Scientist: How does a small helical binder grip a site where greasy helix faces lie among charged side chains? It has to cover the hydrocarbon without stranding a charge.

Colleague: That is the problem with this Rrf2 family transcriptional regulator from an Acidimicrobiia bacterium. Every structure and binding outcome here is a computational prediction, not a measurement.

Scientist: The target sequence is: MRLELTSRTDLALRALRSLHDAGTRVKRADLAAELDTTPDFLARVVAPLVRQKWVTSERGPSGGYATDVSVASVSVFDLVAAIEGVPDESRCVLRSGPCDANERCALHDAWTRARNALTAELQTTRIID

The starting binder, a 63-residue minibinder, is: DPESRFSEEDIERLVREFREEARIYMRLPGRAPNLSSEELEARVERLARPLLEELERLKRAQQ

In silico complex, binder last:
């Protein structure tokens, strides 16, 4: 996990919350200014949210972004997965590349249990209260 | 090498990385207004303790 990836997820969360609080469609440039980012970077971060159907995007003079009602049920895990992708569970924690399925990494079981505990915590946490 | 050993530094790095990731993700959704620093660290430690205990057991088994 890298700090850069966390910054994208943070911006996505702030965007969702700002749109939810607004209760209306917000222009990309206005939302970007509110979130202290560029319209182009915001669009990249919002694209996966539109793909998930948590945000709707409309073109034209009255267009912009708005949240869908489904955003109320989005967990932290759902958001992280949408922005960062699902972690590759086959990757070895000590070696570059995947763990050999026929040769278990000495730390594989411990790491898997720790990751499962973190994942479970994130799945029970909603992004909108 | 399937029987390659891991160093004490490998263990320390893995635990440090896990704790840092847990902190980042638990603060990410804006839950900070409802979680004191003490509550956050307690949750991070709760998640990390099984990993620590398992790694210590594996380290001793290497000797």
């Amino acid at each position: 996990m890298r700090l850069e990836l966390t910054s994208r997820t943070d911006l996505a969360l702030r965007a969702l919350r700002s749109l939810h609080d607004a209760g209306t469609r917000v222009k990309r440039a206005d939302l970007a200014a509110e979130l202290d980012t560029t319209p182009d970077f915001l669009a990249r971060v919002v694209a996966p949210l539109v793909r998930q159907k948590w945000v709707t995007s409309e073109r034209g003079p009255s267009g912009g972004y708005a949240t869908d009602v489904s955003v109320a049920s989005v967990s932290v895990f759902d958001l992280v997965a949408a922005i960062e992708g699902v972690p590759d569970e086959s990757r070895c924690v000590l070696r570059s590349g995947p763990c050999d399925a026929n040769e278990r990494c000495a730390l594989h079981d411990a790491w898997t249990r720790a990751r499962n505990a973190l994942t479970a915590e994130l799945q029970t946490t909603r992004i909108i209260d | 090498d399937p029987e390659s050993r891991f160093s004490e530094e490998d263990i320390e790095r893995l635990v440090r990385e896990f704790r840092e990731e847990a902190r980042i993700y638990m603060r990410l959704p804006g839950r900070a207004p409802n979680l004191s620093s003490e509550e956050l660290e307690a949750r991070v430690e709760r998640l990390a303790r099984p990993l620590l205990e398992e790694l210590e057991r594996l380290k001793r088994a290497q000797q």

Changes always refer to the binder, and the first is R31K+E54D. Loop residue R31 touches target T125 and pairs with target D129. E54, on the second helix, touches target A110 and pairs with target R113. How does binding shift, if at all?

Colleague: It isn't predicted to shift, so the start remains the working design. K31 loses the salt bridge and only grazes T125, while D54 keeps both contacts. The bridge to D129 looks dispensable.

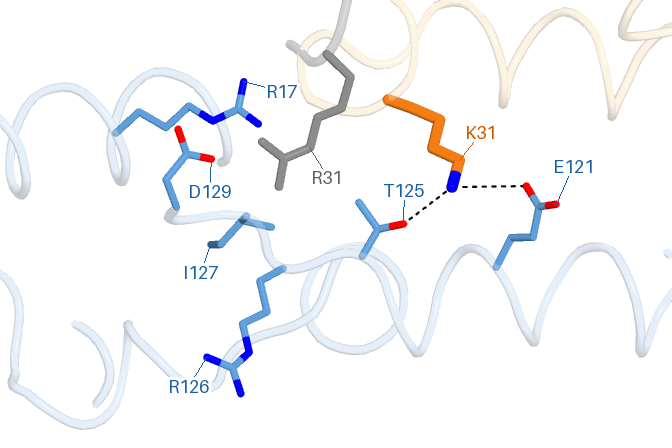
R31K near target T125 and D129, with the old side chain gray, the new one orange and target residues blue. Dashes in these pictures mark polar contacts in a single prediction; the text goes by what most predictions agree on, which may be fewer bonds.

Scientist: In S4A+R31E, loop residue S4 has no steady contact, and R31 has those same partners. Might this bind more poorly?

Colleague: No, binding should be similar, and neither is kept. A4 makes no steady contact either. E31 lies near target D10, a like charge, which an exposed loop can perhaps tolerate.

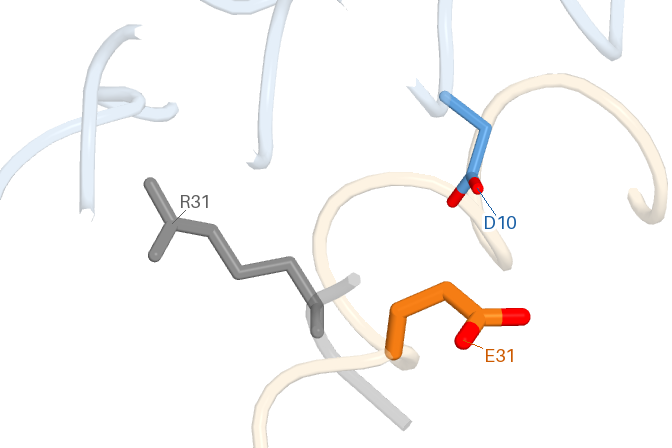
R31E near target D10, with the old binder laid onto the new pose.

Scientist: Take F18A+R46K. F18, on the first helix, rests against target W111, A114 and L118, and R46, on the second, pairs with target E121. Tighter, looser or the same?

Colleague: Far looser, by prediction, with no reliable placement of the binder. Lysine keeps the charge whereas alanine removes a whole ring, so I suspect F18A, though this pair can't prove it.

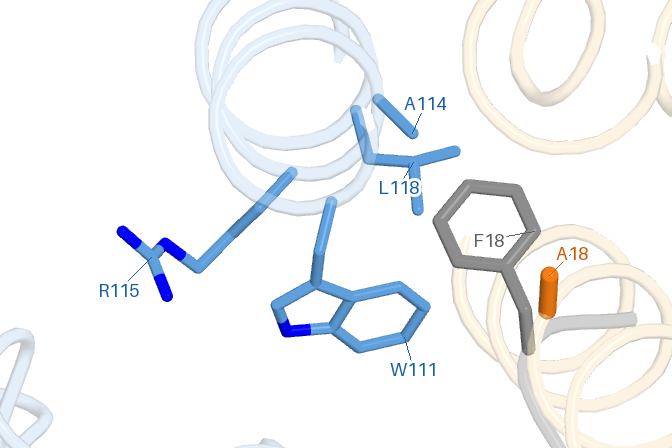
F18A beside target W111, A114 and L118.

Scientist: Is binding worse or better with E3R+E54D? Loop residue E3 has no steady partner, and E54 meets target A110 and R113.

Colleague: Better in the model, and both enter the working design. R3 forms a salt bridge with target E103 and hydrogen bonds to the backbone of target E103 and A106, despite lying near positive target R95. D54 keeps the old contacts. The loop plausibly gains an anchor, but either change could contribute.

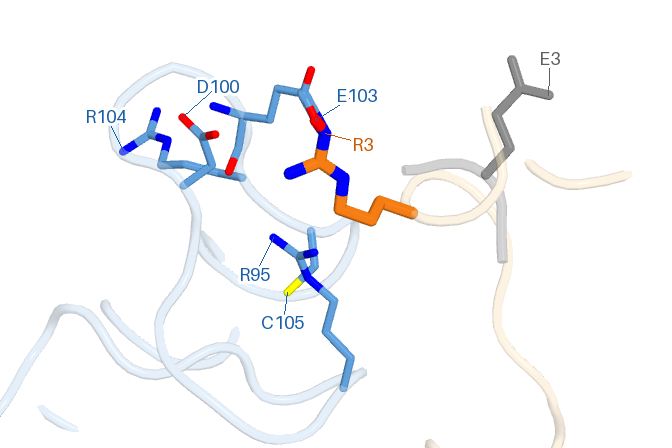
E3R beside target R95 and E103.

Scientist: R3N+L14N replaces that arginine and a first-helix leucine touching target V93, L107 and W111. Is binding impaired?

Colleague: Yes, it is predicted to be, so both are dropped. N3 holds nothing steadily. N14 still touches V93 and W111 and hydrogen bonds to the V93 backbone, but loses L107. The lost anchor or an amide in a greasy spot could explain it.

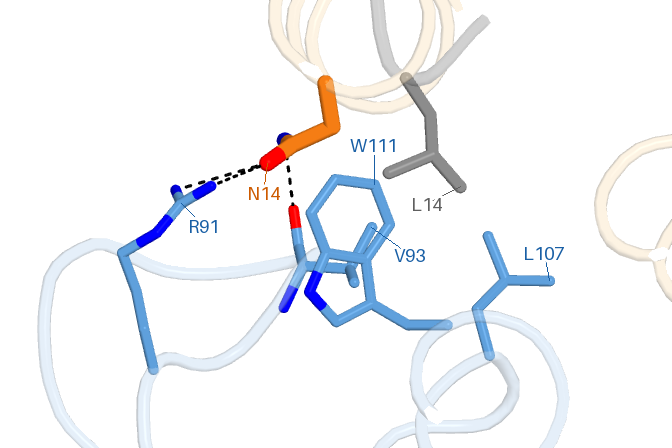
L14N among target V93, L107 and W111.

Scientist: P29 ends the first helix and currently touches target D10 and L13, with a backbone hydrogen bond to target R17. Which way does binding move with P29V, if either?

Colleague: Upward, in the prediction, and V29 is kept. It lies against target T125, while binder L28 picks up target D10. Replacing proline restores a backbone NH and may let the helix end settle differently.

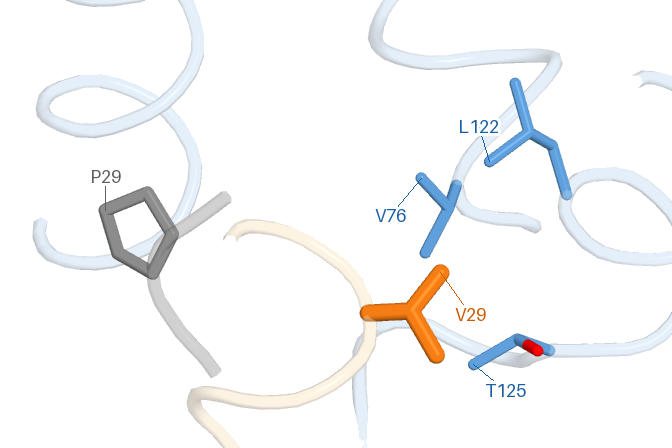
P29V near target V76, L122 and T125, with the old binder laid onto the new pose.

Scientist: F18M replaces the ring lying on target W111, A114 and L118. Should we expect poorer binding?

Colleague: Yes, much poorer binding is expected, and F18 stays. Methionine touches W111 and A114 but misses L118. A flexible chain probably can't fill the space as a flat ring does.

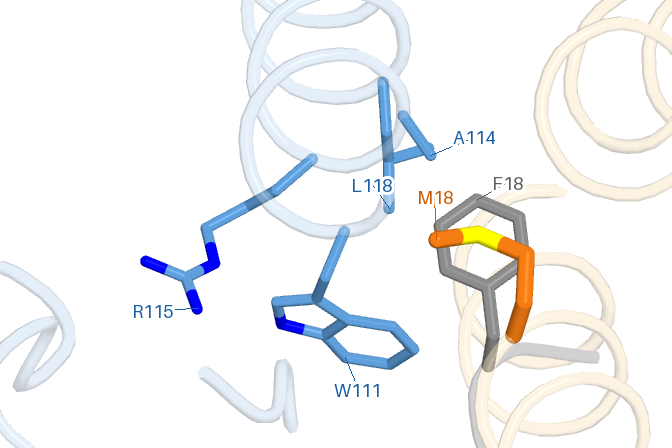
F18M beside target W111, A114 and L118.

Scientist: And your verdict on F18L, replacing the same ring on the same patch?

Colleague: Far looser, as modelled, so it is discarded. Leucine also misses target L118, and binder Y25 loses a hydrogen bond to target E84. Being hydrophobic seems insufficient here without phenylalanine's size and shape.

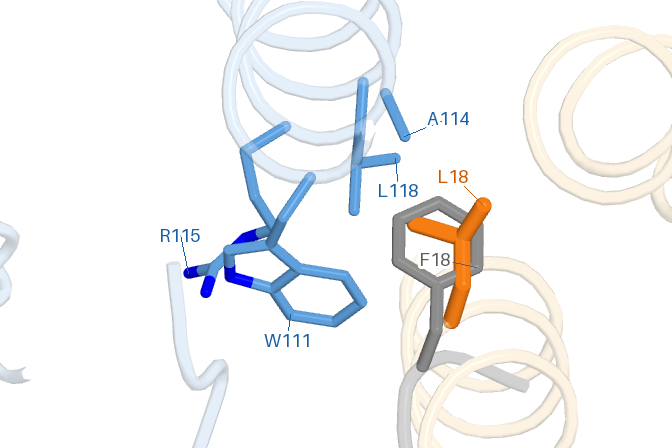
F18L beside target W111, A114 and L118.

Scientist: R46 forms a salt bridge with target E121. Is binding worse or better with R46S?

Colleague: Neither; the prediction is about unchanged, and R46 stays. Serine makes no steady contact, so the bridge seems to add little, perhaps because water competes for both charges. That strengthens the suspicion of F18A earlier.

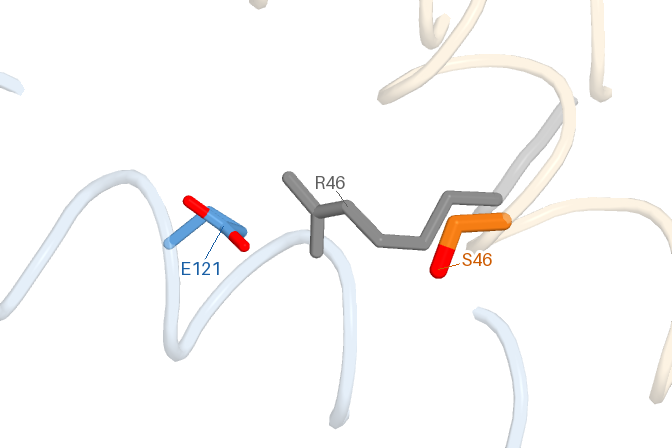
R46S near target E121.

Scientist: L28, late in the first helix, leans on target T9 and D10. Does L28S impair binding?

Colleague: Yes, modelled binding weakens, so leucine stays. Serine touches target L5 instead, while binder I24 loses target T6 and binder Y25 loses its bond to target E84. Leucine's bulk may steady this whole stretch.

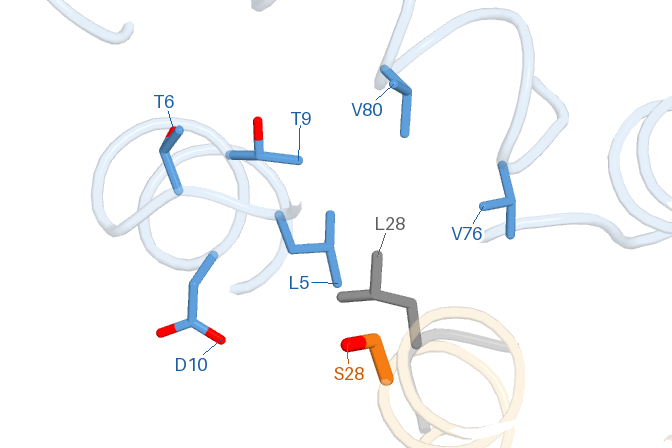
L28S near target L5, T9 and D10.

Scientist: L55, on the second helix, touches target L107. What does L55R do to binding?

Colleague: It shifts sharply downward in the model, and we keep L55. Arginine finds no steady contact. It likely turns toward water, giving up a snug leucine pairing.

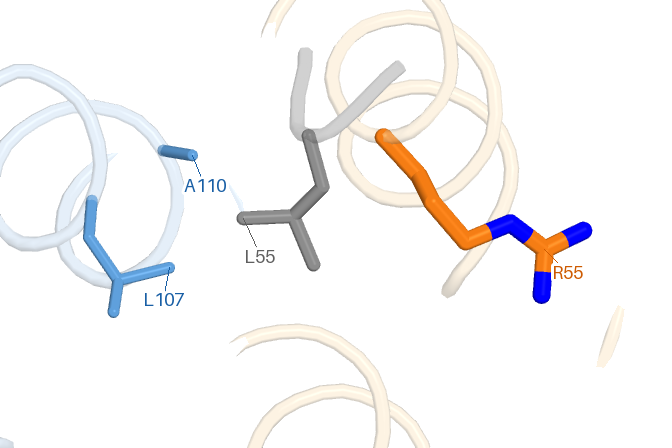
L55R near target L107 and A110.

Scientist: R13Y+L55W replaces that leucine on target L107 and a first-helix arginine brushing target V93 and L94. Might it bind more poorly?

Colleague: Yes, it should bind far more poorly, and neither is adopted. Neither aromatic holds a steady contact. R13Y may share the blame, but both replacements at position 55 lose L107, suggesting that leucine's fit matters.

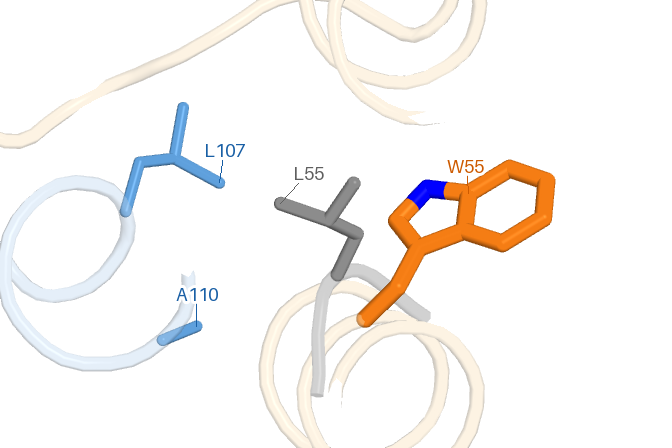
L55W near target L107 and A110.

Scientist: D54E restores the original glutamate, where aspartate now touches target A110 and pairs with target R113. Tighter, looser or the same?

Colleague: Predicted looser, so D54 remains. Glutamate has the same partners, so its own contacts don't explain the difference. Elsewhere, binder F6 loses target A106 and binder Y25 loses its bond to target E84. The shorter acid is favored in this setting.

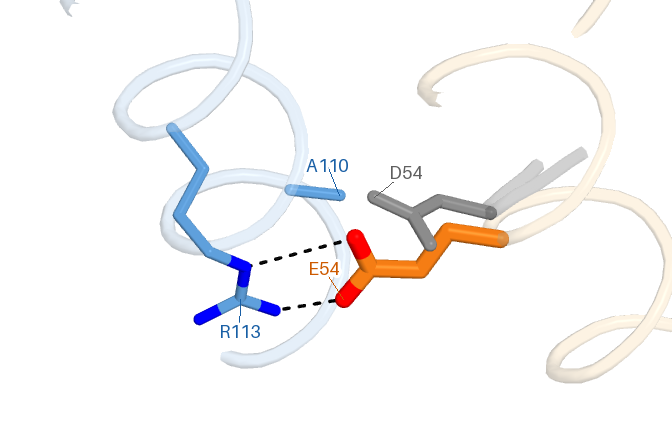
D54E beside target A110 and R113.

Scientist: Loop residue R5 skims target L94, and L51, on the second helix, covers target A110 and A114. Is R5A+L51S worse or better?

Colleague: Much worse, by prediction, and both are set aside. A5 has no steady contact. S51 touches A114 and hydrogen bonds to its backbone, but loses A110, and the binder shifts position. Lost nonpolar cover is a plausible cause, though the changes aren't separated.

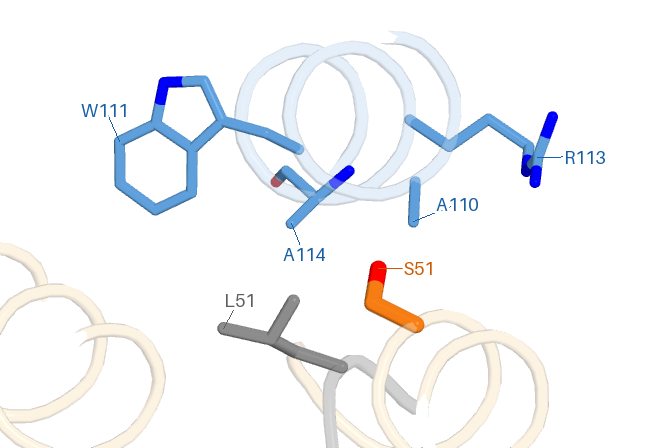
L51S beside target A110 and A114.

Scientist: M26, on the first helix, lies against target E121, and L51 against those two alanines. Is binding impaired by M26H+L51F?

Colleague: Yes, in the model, so the pair is rejected. H26 has no steady contact, while F51 keeps both alanines and adds target W111. Binder Y25 also loses target V80 and E84. We can't tell which change is responsible.

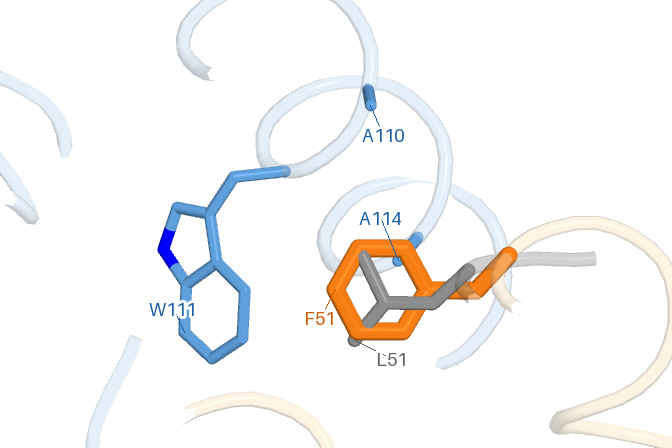
L51F beside target A110, W111 and A114.

Scientist: R31 now pairs with target D10, close to positive target R14. Does R31N shift binding?

Colleague: No shift is predicted, and R31 stays. Asparagine merely brushes target R17. Positive, negative and neutral replacements have all been tolerated here, so this loop position probably carries little weight.

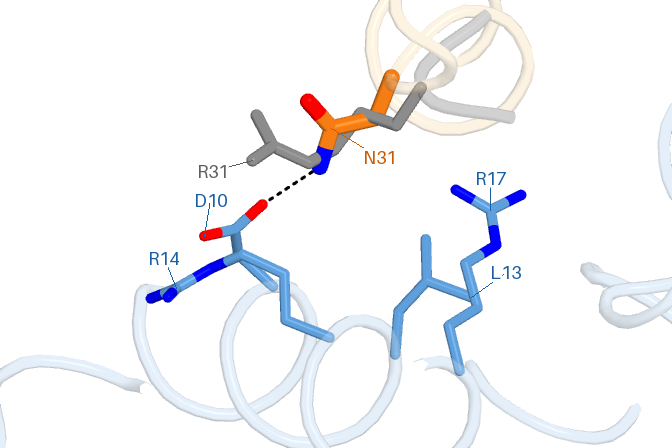
R31N near target D10, R14 and R17.

Scientist: Y25, on the first helix, touches target V80, L118 and L122 and hydrogen bonds to target E84. Might Y25R bind more poorly?

Colleague: No, it should bind better, and it joins the working design. Arginine keeps all that packing and forms a salt bridge with E84, despite the like charge of target R2 nearby. Its hydrocarbon stem seems to suit the greasy patch, and its charged tip the acid at the edge.

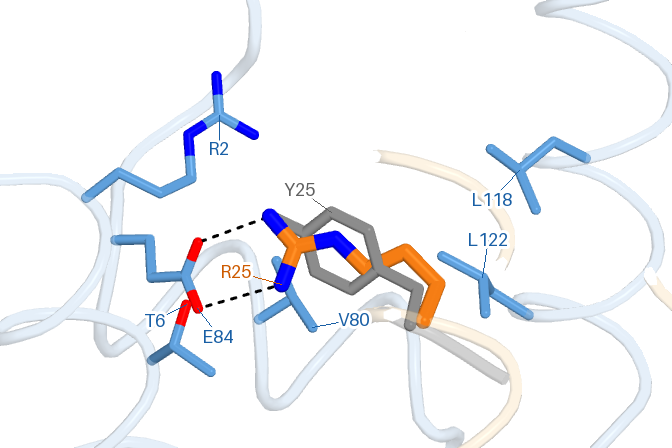
Y25R among target R2, V80, E84, L118 and L122.

Scientist: R25G+M26I replaces that arginine, with its packing and salt bridge, and the methionine on target E121. Your verdict?

Colleague: Looser, as computed, so neither is kept. G25 only grazes target L3, L118 and L122, and I26 has no steady contact. Glycine removes the side chain and tends to weaken helices, but losing methionine could matter too.

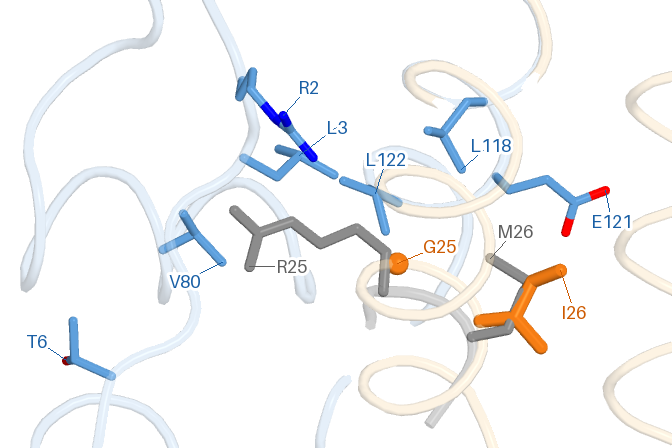
R25G+M26I near target V80, L118, E121 and L122.

Scientist: Is binding worse or better with L14V+L51F? L14 touches target V93, L107 and W111, and L51 touches target A110 and A114.

Colleague: Better, by prediction, and both are kept. V14 holds V93 and L107 but releases W111, which F51 now reaches alongside the alanines. Binder F6 gains target L94, and binder I11 gains target L107. The smaller valine may make room for the ring. Since L51F fared worse alongside M26H, the credit belongs to the pair.

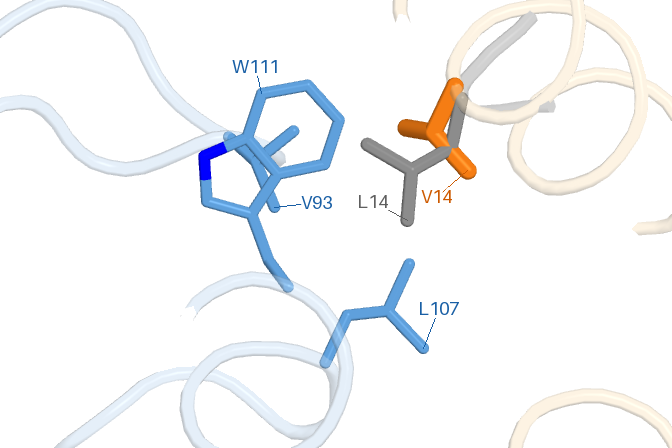
L14V beside target V93, L107 and W111.

Scientist: Which design comes out best overall?

Colleague: That one, carrying E3R+L14V+Y25R+P29V+L51F+E54D. It is predicted to bind far better than the start, with a confidently modelled interface. Its sequence is: DPRSRFSEEDIERVVREFREEARIRMRLVGRAPNLSSEELEARVERLARPFLEDLERLKRAQQ

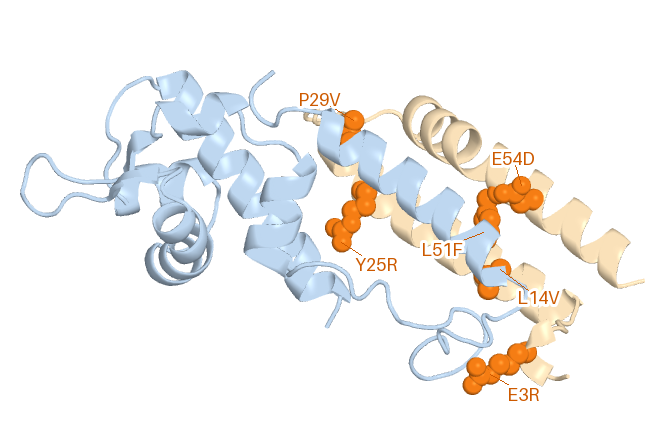
The final complex, with the target pale blue, the binder pale orange and side chains that differ from the start as orange spheres.

Scientist: So what does this target want from a binder?

Colleague: The predictions favor well-fitted nonpolar side chains at the center. Binder F18 spans target W111, A114 and L118, binder L55 meets target L107, and binder L28 covers target T9 and V76. They also favor the binder pair V14 and F51 around target L107 and W111, and valine over proline at binder position 29.

At the edges, they favor binder R25 reaching across hydrophobic residues to target E84, and the short acid of binder D54 against target R113. Binder R3 on target E103 looks useful too, though it is never changed alone. The charges at binder positions 31 and 46 appear optional.

They disfavor smaller side chains at binder position 18, serine at 28 and arginine at 55. With less certainty, because those changes come in pairs, they also argue against polar residues at 14 and 51, tryptophan at 55, glycine at 25 and replacing M26.